Engineer: The target is 8-oxo-dGTP diphosphatase from Bacteroidota.

Target sequence: MKTIKVVCGIIRNGDKIFIARRRKEKSLGGFWEFPGGKLEDGEDPKDALERELQEELSMEVVVEDYFMTNIHKYSTFTIELIAYHCNFISAAGSSTDHDKSEWIIPSKLSEFNLAPADISIALKFIEVSWGR

Starting minibinder: DKEVQKKIVDFFQKLRSILKKIIKNPKHDQLQLFLPVVIKLKELFKKNPEYATDEHKEMFKSLVKNVPTSVQ

Predicted structure:
């Protein structure tokens, strides 16, 4: 079973965060996710996330602090999903990998069918904001 | 307020019940059910901040920590 390193962004614009639904023809198609992409060998994770968000979504962000890593086993591969906080700057265009996207307040995360690996990121995001 | 305390207990019991199912047989559907209960509990503490105690925060962290990271 192979392991894939993926970076993703919890992208903030004011009090809302960005989530996107994968096109049905893609792996895990139809699931909602925190967008990002594969980390290439030797690549800095923050640079990778900036690159992937620009390539996939035509989105410019400032990548901020590391949030967490979730190691999730799917049936044919393991994902090492590395999440960062991001601040939204701008976007111009449609996604190559997604057919829908939403800016939501975090309490609405449960209304979306999140990919299994992303559910743990959502849970932790809700948990860290709870006591403060 | 006995009503708020009962709701808190019920939500934690529901979270524990879902967690037991996820640990025994981790499936995406069960994992997805955990999130709305977590959100509802957070909203209850937001409305009733005197109940957002360190003990309740630690109970919540412990439950989230035990959620499996793999789904079959």
């Amino acid at each position: 079973m192979k392991t894939i390193k993926v970076v993703c962004g919890i992208i903030r614009n004011g009090d809302k965060i960005f989530i996107a639904r994968r096109r049905k023809e893609k792996s895990l198609g139809g699931f909602w996710e925190f967008p990002g992409g594969k980390l290439e060998d030797g690549e800095d994770p923050k640079d990778a996330l900036e690159r992937e968000l620009q390539e996939e979504l035509s989105m410019e962000v400032v990548v901020e602090d590391y949030f967490m890593t979730n190691i999730h086993k799917y049936s044919t591969f393991t994902i090492e999903l590395i999440a960062y906080h991001c601040n939204f700057i701008s976007a111009a265009g449609s996604s190559t990998d997604h057919d829908k996207s939403e800016w939501i307040i975090p309490s609405k995360l449960s209304e979306f069918n999140l990919a299994p690996a992303d559910i743990s990121i959502a849970l932790k995001f809700i948990e860290v904001s709870w006591g403060r | 307020d006995k009503e708020v305390q009962k709701k808190i207990v019920d939500f934690f019991q529901k979270l524990r019940s879902i967690l037991k199912k996820i640990i025994k047989n981790p499936k995406h559907d069960q994992l997805q059910l955990f999130l709305p209960v977590v959100i509802k509990l957070k909203e209850l503490f937001k409305k009733n901040p005197e109940y957002a105690t360190d003990e309740h925060k630690e109970m919540f962290k412990s439950l989230v920590k035990n959620v499996p990271t793999s789904v079959q």

The structures and binding effects discussed here are all predicted rather than measured.

Binder V64, in helix 3, rests against target L123. What does V64I do?

Analyst: It is predicted to leave binding about the same. Isoleucine keeps target L123 and also reaches E127, apparently to little benefit. The starting design remains the running best.

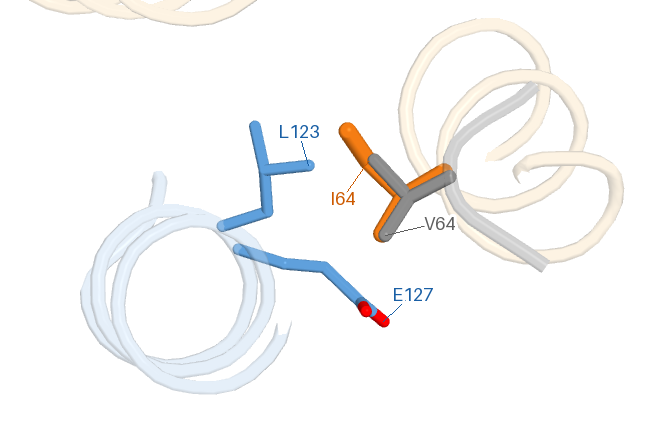
V64I beside target L123 and E127, with the old side chain gray, the new one orange and target residues blue. Each close-up shows one of several predicted models, with close polar atoms joined by dashes; the text counts only contacts that most of the models share.

Engineer: In the same helix, F60 lies against target E127 and W130. How does F60P fare?

Analyst: It is predicted to impair binding severely, and no reliable bound arrangement emerges. Losing the aromatic ring probably removes support for target W130, and proline may also distort the helix.

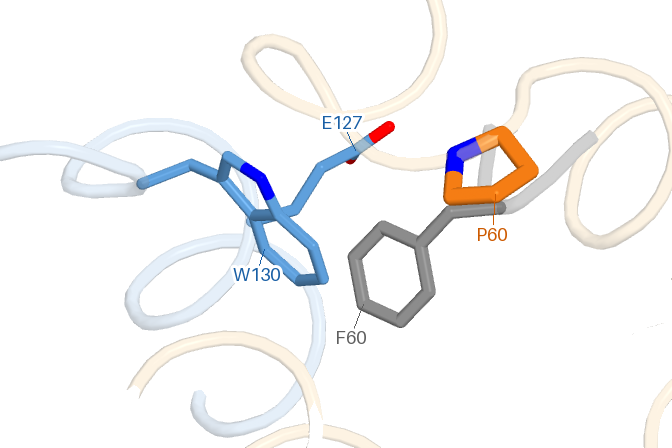
F60P with target E127 and W130.

Engineer: What about L41R? That leucine, in binder helix 2, has no consistent target contact.

Analyst: This mutant is predicted to weaken binding and cannot be placed confidently on the target. Direct contacts don't explain it, though a charge here might disturb the binder's own packing.

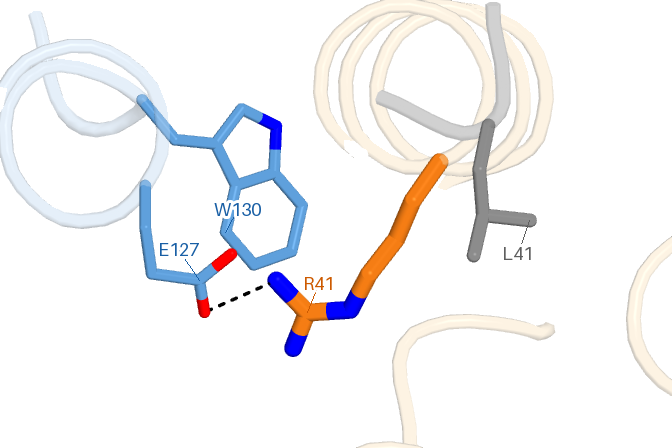
L41R with target E127 and W130.

Engineer: Binder K42 touches target I126, S129 and W130, hydrogen bonding to S129. Binder F45 meets target W130, and binder S70 meets target K73. What happens with K42R+F45Q+S70R?

Analyst: Together they are predicted to diminish binding, leaving the new contacts uncertain. Losing a ring beside target W130 is a plausible cause, but no substitution can be blamed individually.

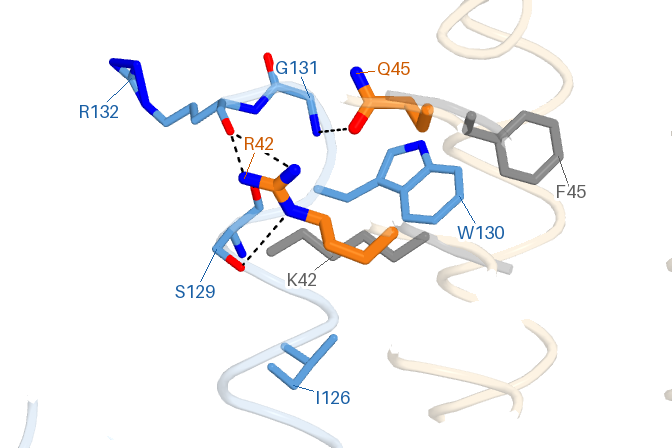
K42R+F45Q with target I126, S129 and W130.

Engineer: In helix 2, binder L31 leans on target I119. And L31A?

Analyst: It is predicted to improve binding and becomes the running best. Alanine still touches target I119, while binder T69 and V71 gain backbone hydrogen bonds to target N70 and H72, respectively. The smaller side chain may let the binder settle differently.

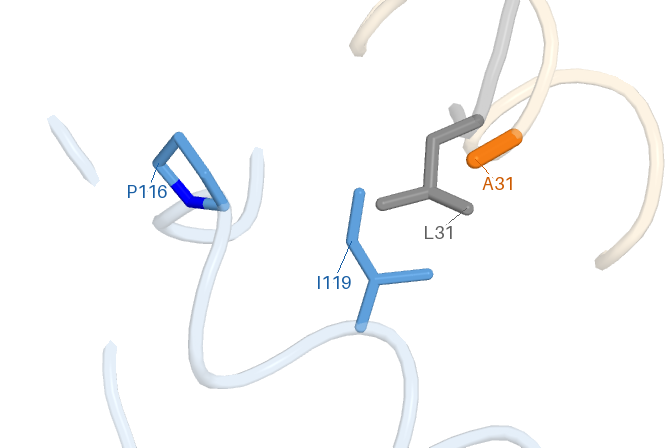
L31A with target P116 and I119.

Engineer: Binder E43, also in helix 2, only grazes target S107. What does E43L do?

Analyst: Predicted binding hardly changes, so E43 stays. Leucine sits more fully against target S107, but the binder loses T69's bond to target N70 and V71's contact with target P116, perhaps cancelling any gain.

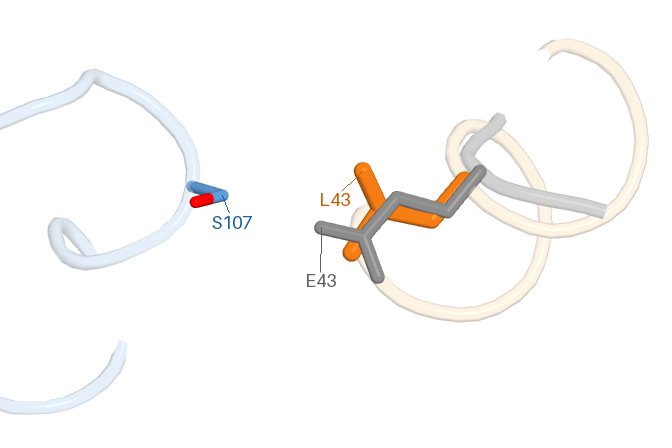
E43L with target S107.

Engineer: Back at binder F60, against target E127 and W130, what about F60G?

Analyst: Glycine is predicted to weaken binding sharply, with no dependable complex. Both replacements remove the ring, suggesting that its packing matters. Both also suit helices poorly, so the two effects can't be separated.

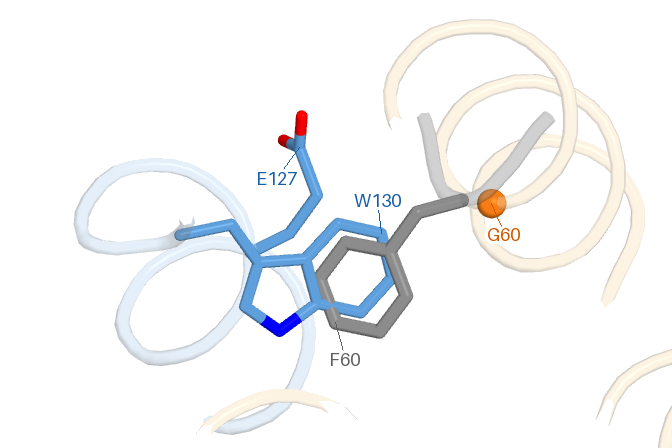
F60G with target E127 and W130.

Engineer: Binder L35, in helix 2, nestles among target L109, S110, A122 and L123. How does L35T come out?

Analyst: It is predicted to diminish binding greatly, and its placement is uncertain. Threonine is shorter, polar and beta-branched, probably a poor match for this largely nonpolar patch.

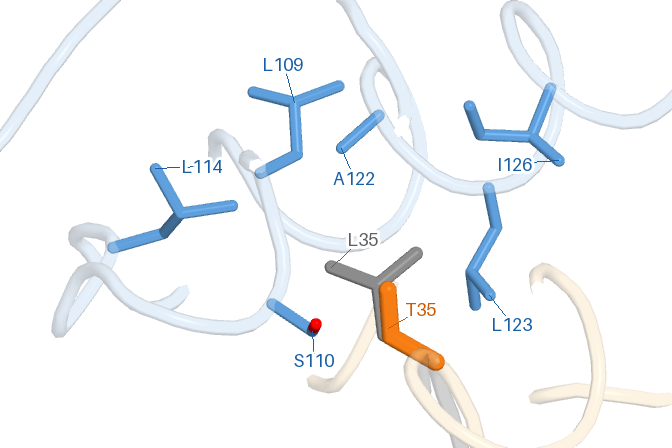
L35T laid onto the earlier design's pose, with target L109, S110, A122 and L123.

Engineer: One turn earlier, binder Q32 hydrogen bonds to the backbone of target F112. What follows from Q32M?

Analyst: This substitution is predicted to strengthen binding and joins L31A in the running best. Methionine gives up the bond and lies against target L114 and I119. Covering those hydrophobic side chains seems worth more than the polar contact.

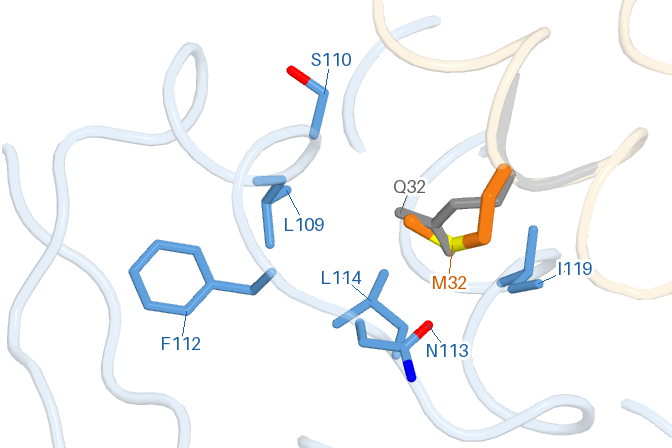
Q32M with target F112, L114 and I119.

Engineer: And Q30D, at a helix 2 position with no lasting target contact?

Analyst: Binding is predicted to stay much the same, so Q30 is retained. Aspartate finds no steady partner either, which likely explains the indifference.

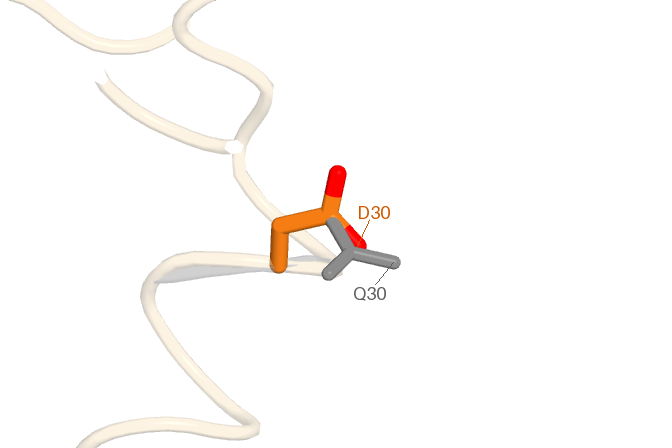
Q30D, with no target residue near enough to draw.

Engineer: Binder H28 touches target P116 and I119 and hydrogen bonds to the L114 backbone. Binder K42 bonds to target S129, and binder K57 rests on target W130. What about H28F+K42L+K57G?

Analyst: The combination is predicted to impair binding heavily and gives no trustworthy arrangement. Phenylalanine and leucine cannot make those side-chain hydrogen bonds, while glycine removes a contact and may loosen helix 3. Any of these could contribute.

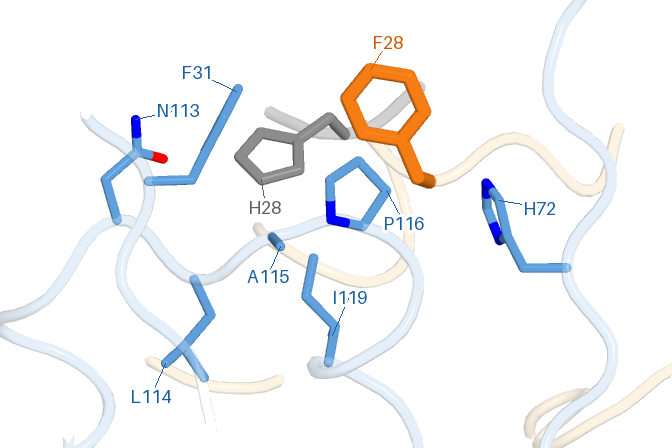
H28F with target L114, P116 and I119.

Engineer: Binder P68, in helix 3, just brushes target S120. How does P68I fare?

Analyst: It is predicted to boost binding and is carried forward. Isoleucine settles against target S120, and binder A52 reaches target W130. However, binder T69 and S70 lose hydrogen bonds to target H72 and K73, and binder V71 leaves target P116. These mixed changes don't single out a cause.

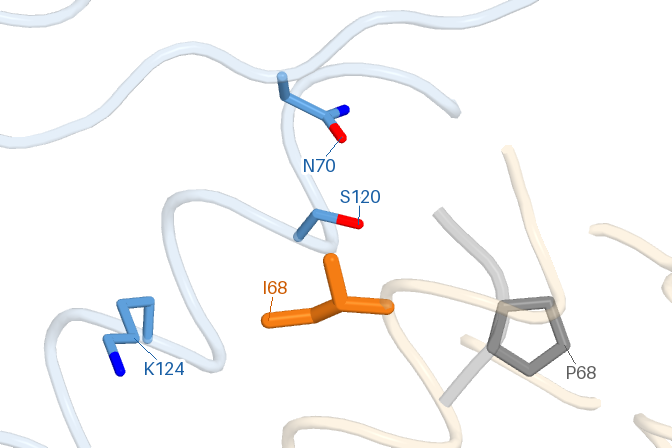
P68I with target N70, S120 and K124.

Engineer: Binder H28 now touches target F31, P116 and I119 and bonds to the L114 backbone. Binder M59 and K65, in helix 3, have no stable target partners. What does H28Y+M59K+K65D do?

Analyst: This mutant is predicted to improve binding and becomes the running best. Tyrosine preserves histidine's contacts, including the hydrogen bond, and K59 stays unengaged. D65 forms a salt bridge with target K124, though near the like-charged E127. Binder K42 trades a bond to target S129 for bonds to the I126 and E127 backbones, while binder M32 and V67 lose target L114 and L123, respectively. The salt bridge may help, but no mutant isolates it.

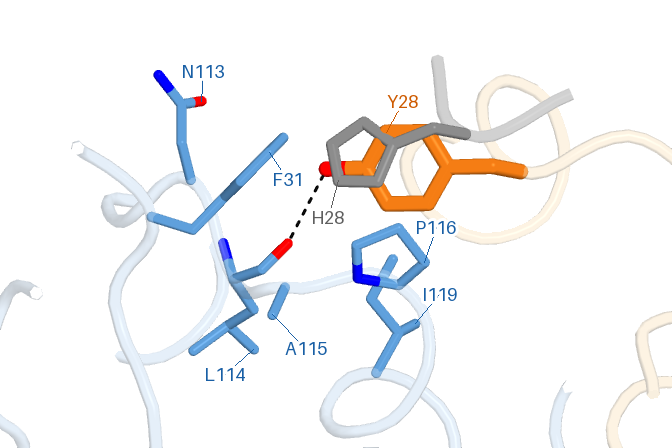
H28Y with target F31, L114, P116 and I119.

Engineer: Binder K57, in helix 3, lies along target W130. And K57R?

Analyst: Predicted binding is essentially unchanged, and lysine stays. Arginine makes the same contact, so either long side chain seems able to cover the ring.

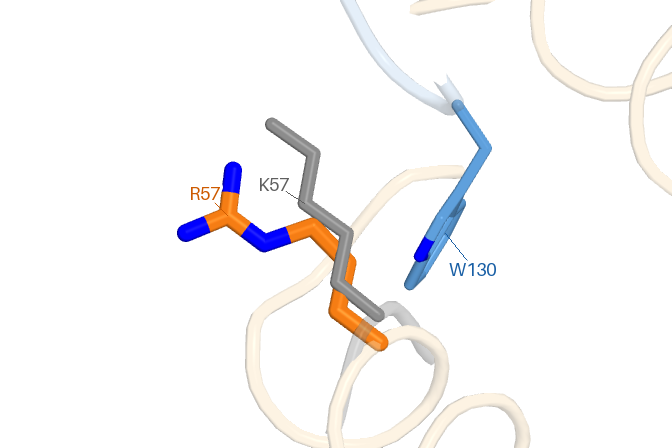
K57R with target W130.

Engineer: Binder L15, in helix 1, has no regular target contact. Binder I39 touches target S107, S110 and I126, and the binder's terminal Q72 touches target I71. What about L15M+I39V+Q72N?

Analyst: They are predicted to leave binding about level and aren't kept. M15 remains unengaged, and V39 loses target S110. N72 hydrogen bonds to target N70, H72 and the I71 backbone, but binder V71 loses its bond to target H72. Gains and losses may balance.

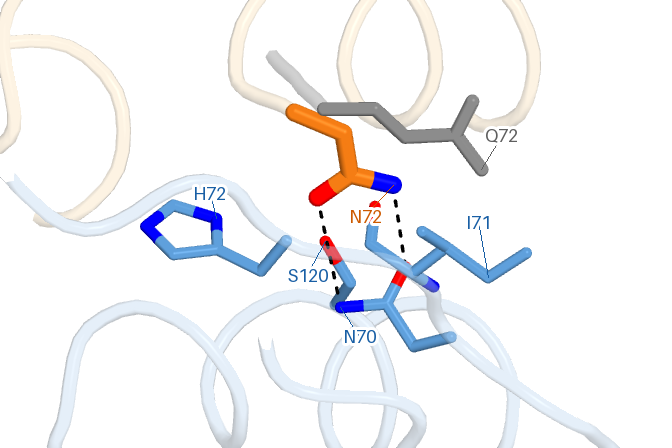
Q72N with target N70, I71 and H72.

Engineer: In helix 2, binder F34 presses against target L123. What does F34M do?

Analyst: It is predicted to weaken binding greatly. Methionine scarcely reaches target L123, and contacts from binder A52 and Q72 disappear. Binder V67 and I68 now touch that leucine, but apparently cannot replace the broad, rigid ring.

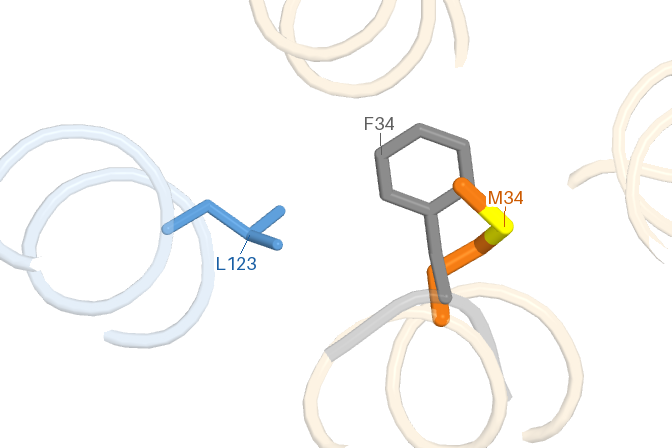
F34M with target L123.

Engineer: Binder I68 now contacts target S120 and K124. What happens on reversing it with I68P?

Analyst: Little change in binding is predicted, so I68 stays. Proline only skims target S120, and binder Q72 loses target I71. Binder V64, V67 and T69 gain contacts with target K124, L123 and I71, respectively, which may compensate. Isoleucine's earlier advantage seems to depend on the surrounding sequence.

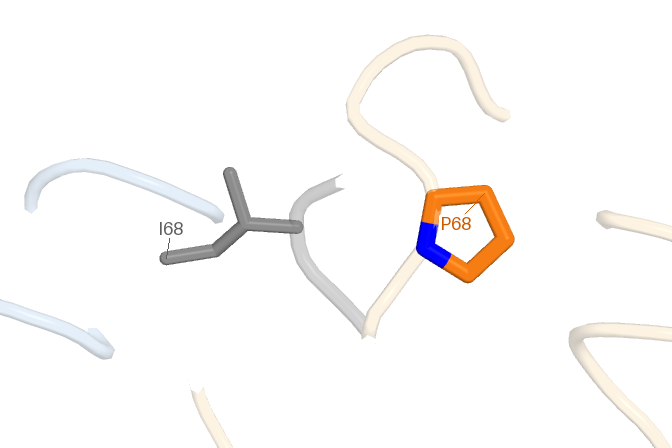
I68P with the old binder laid onto the new pose and no target residue near enough to draw.

Engineer: Which design is best overall?

Analyst: The one carrying H28Y+L31A+Q32M+M59K+K65D+P68I. Together these are predicted to strengthen binding greatly over the start, with a confidently modelled interface.

Final sequence: DKEVQKKIVDFFQKLRSILKKIIKNPKYDQAMLFLPVVIKLKELFKKNPEYATDEHKEKFKSLVDNVITSVQ

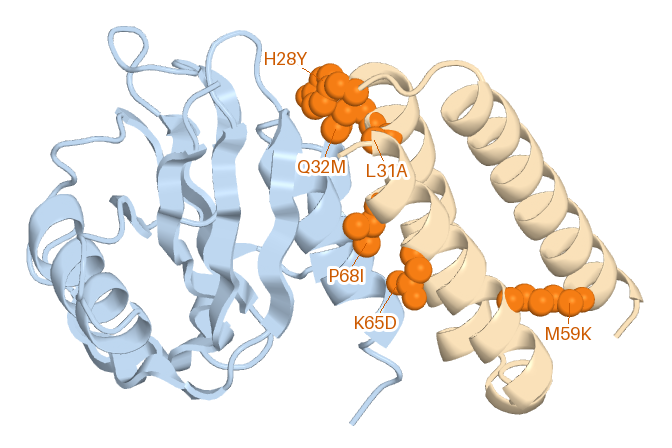
The final complex, with the target pale blue, the binder pale orange and side chains that differ from the start as orange spheres.

Engineer: What does this target want from a binder?

Analyst: The predictions favor a hydrophobic helix 2 face over target L109, I119, A122, L123 and I126. On the binder, that means aromatic F34 and aliphatic L35, flanked by V38 and I39, with a small residue at 31 and a flexible nonpolar one at 32. Target W130 is covered by the binder's F45 and F60 rings and a long side chain at 57.

Around this core, the favored binder has a ring that can hydrogen bond at 28, a lysine at 42 bonding to the target backbone, and an acid at 65 facing target K124, although none is tested alone. Added contacts at binder 43, 64 and 72 bring no clear predicted gain.

The predictions argue against giving up the ring at 34, a small polar residue at 35, arginine at 41, and proline or glycine at 60.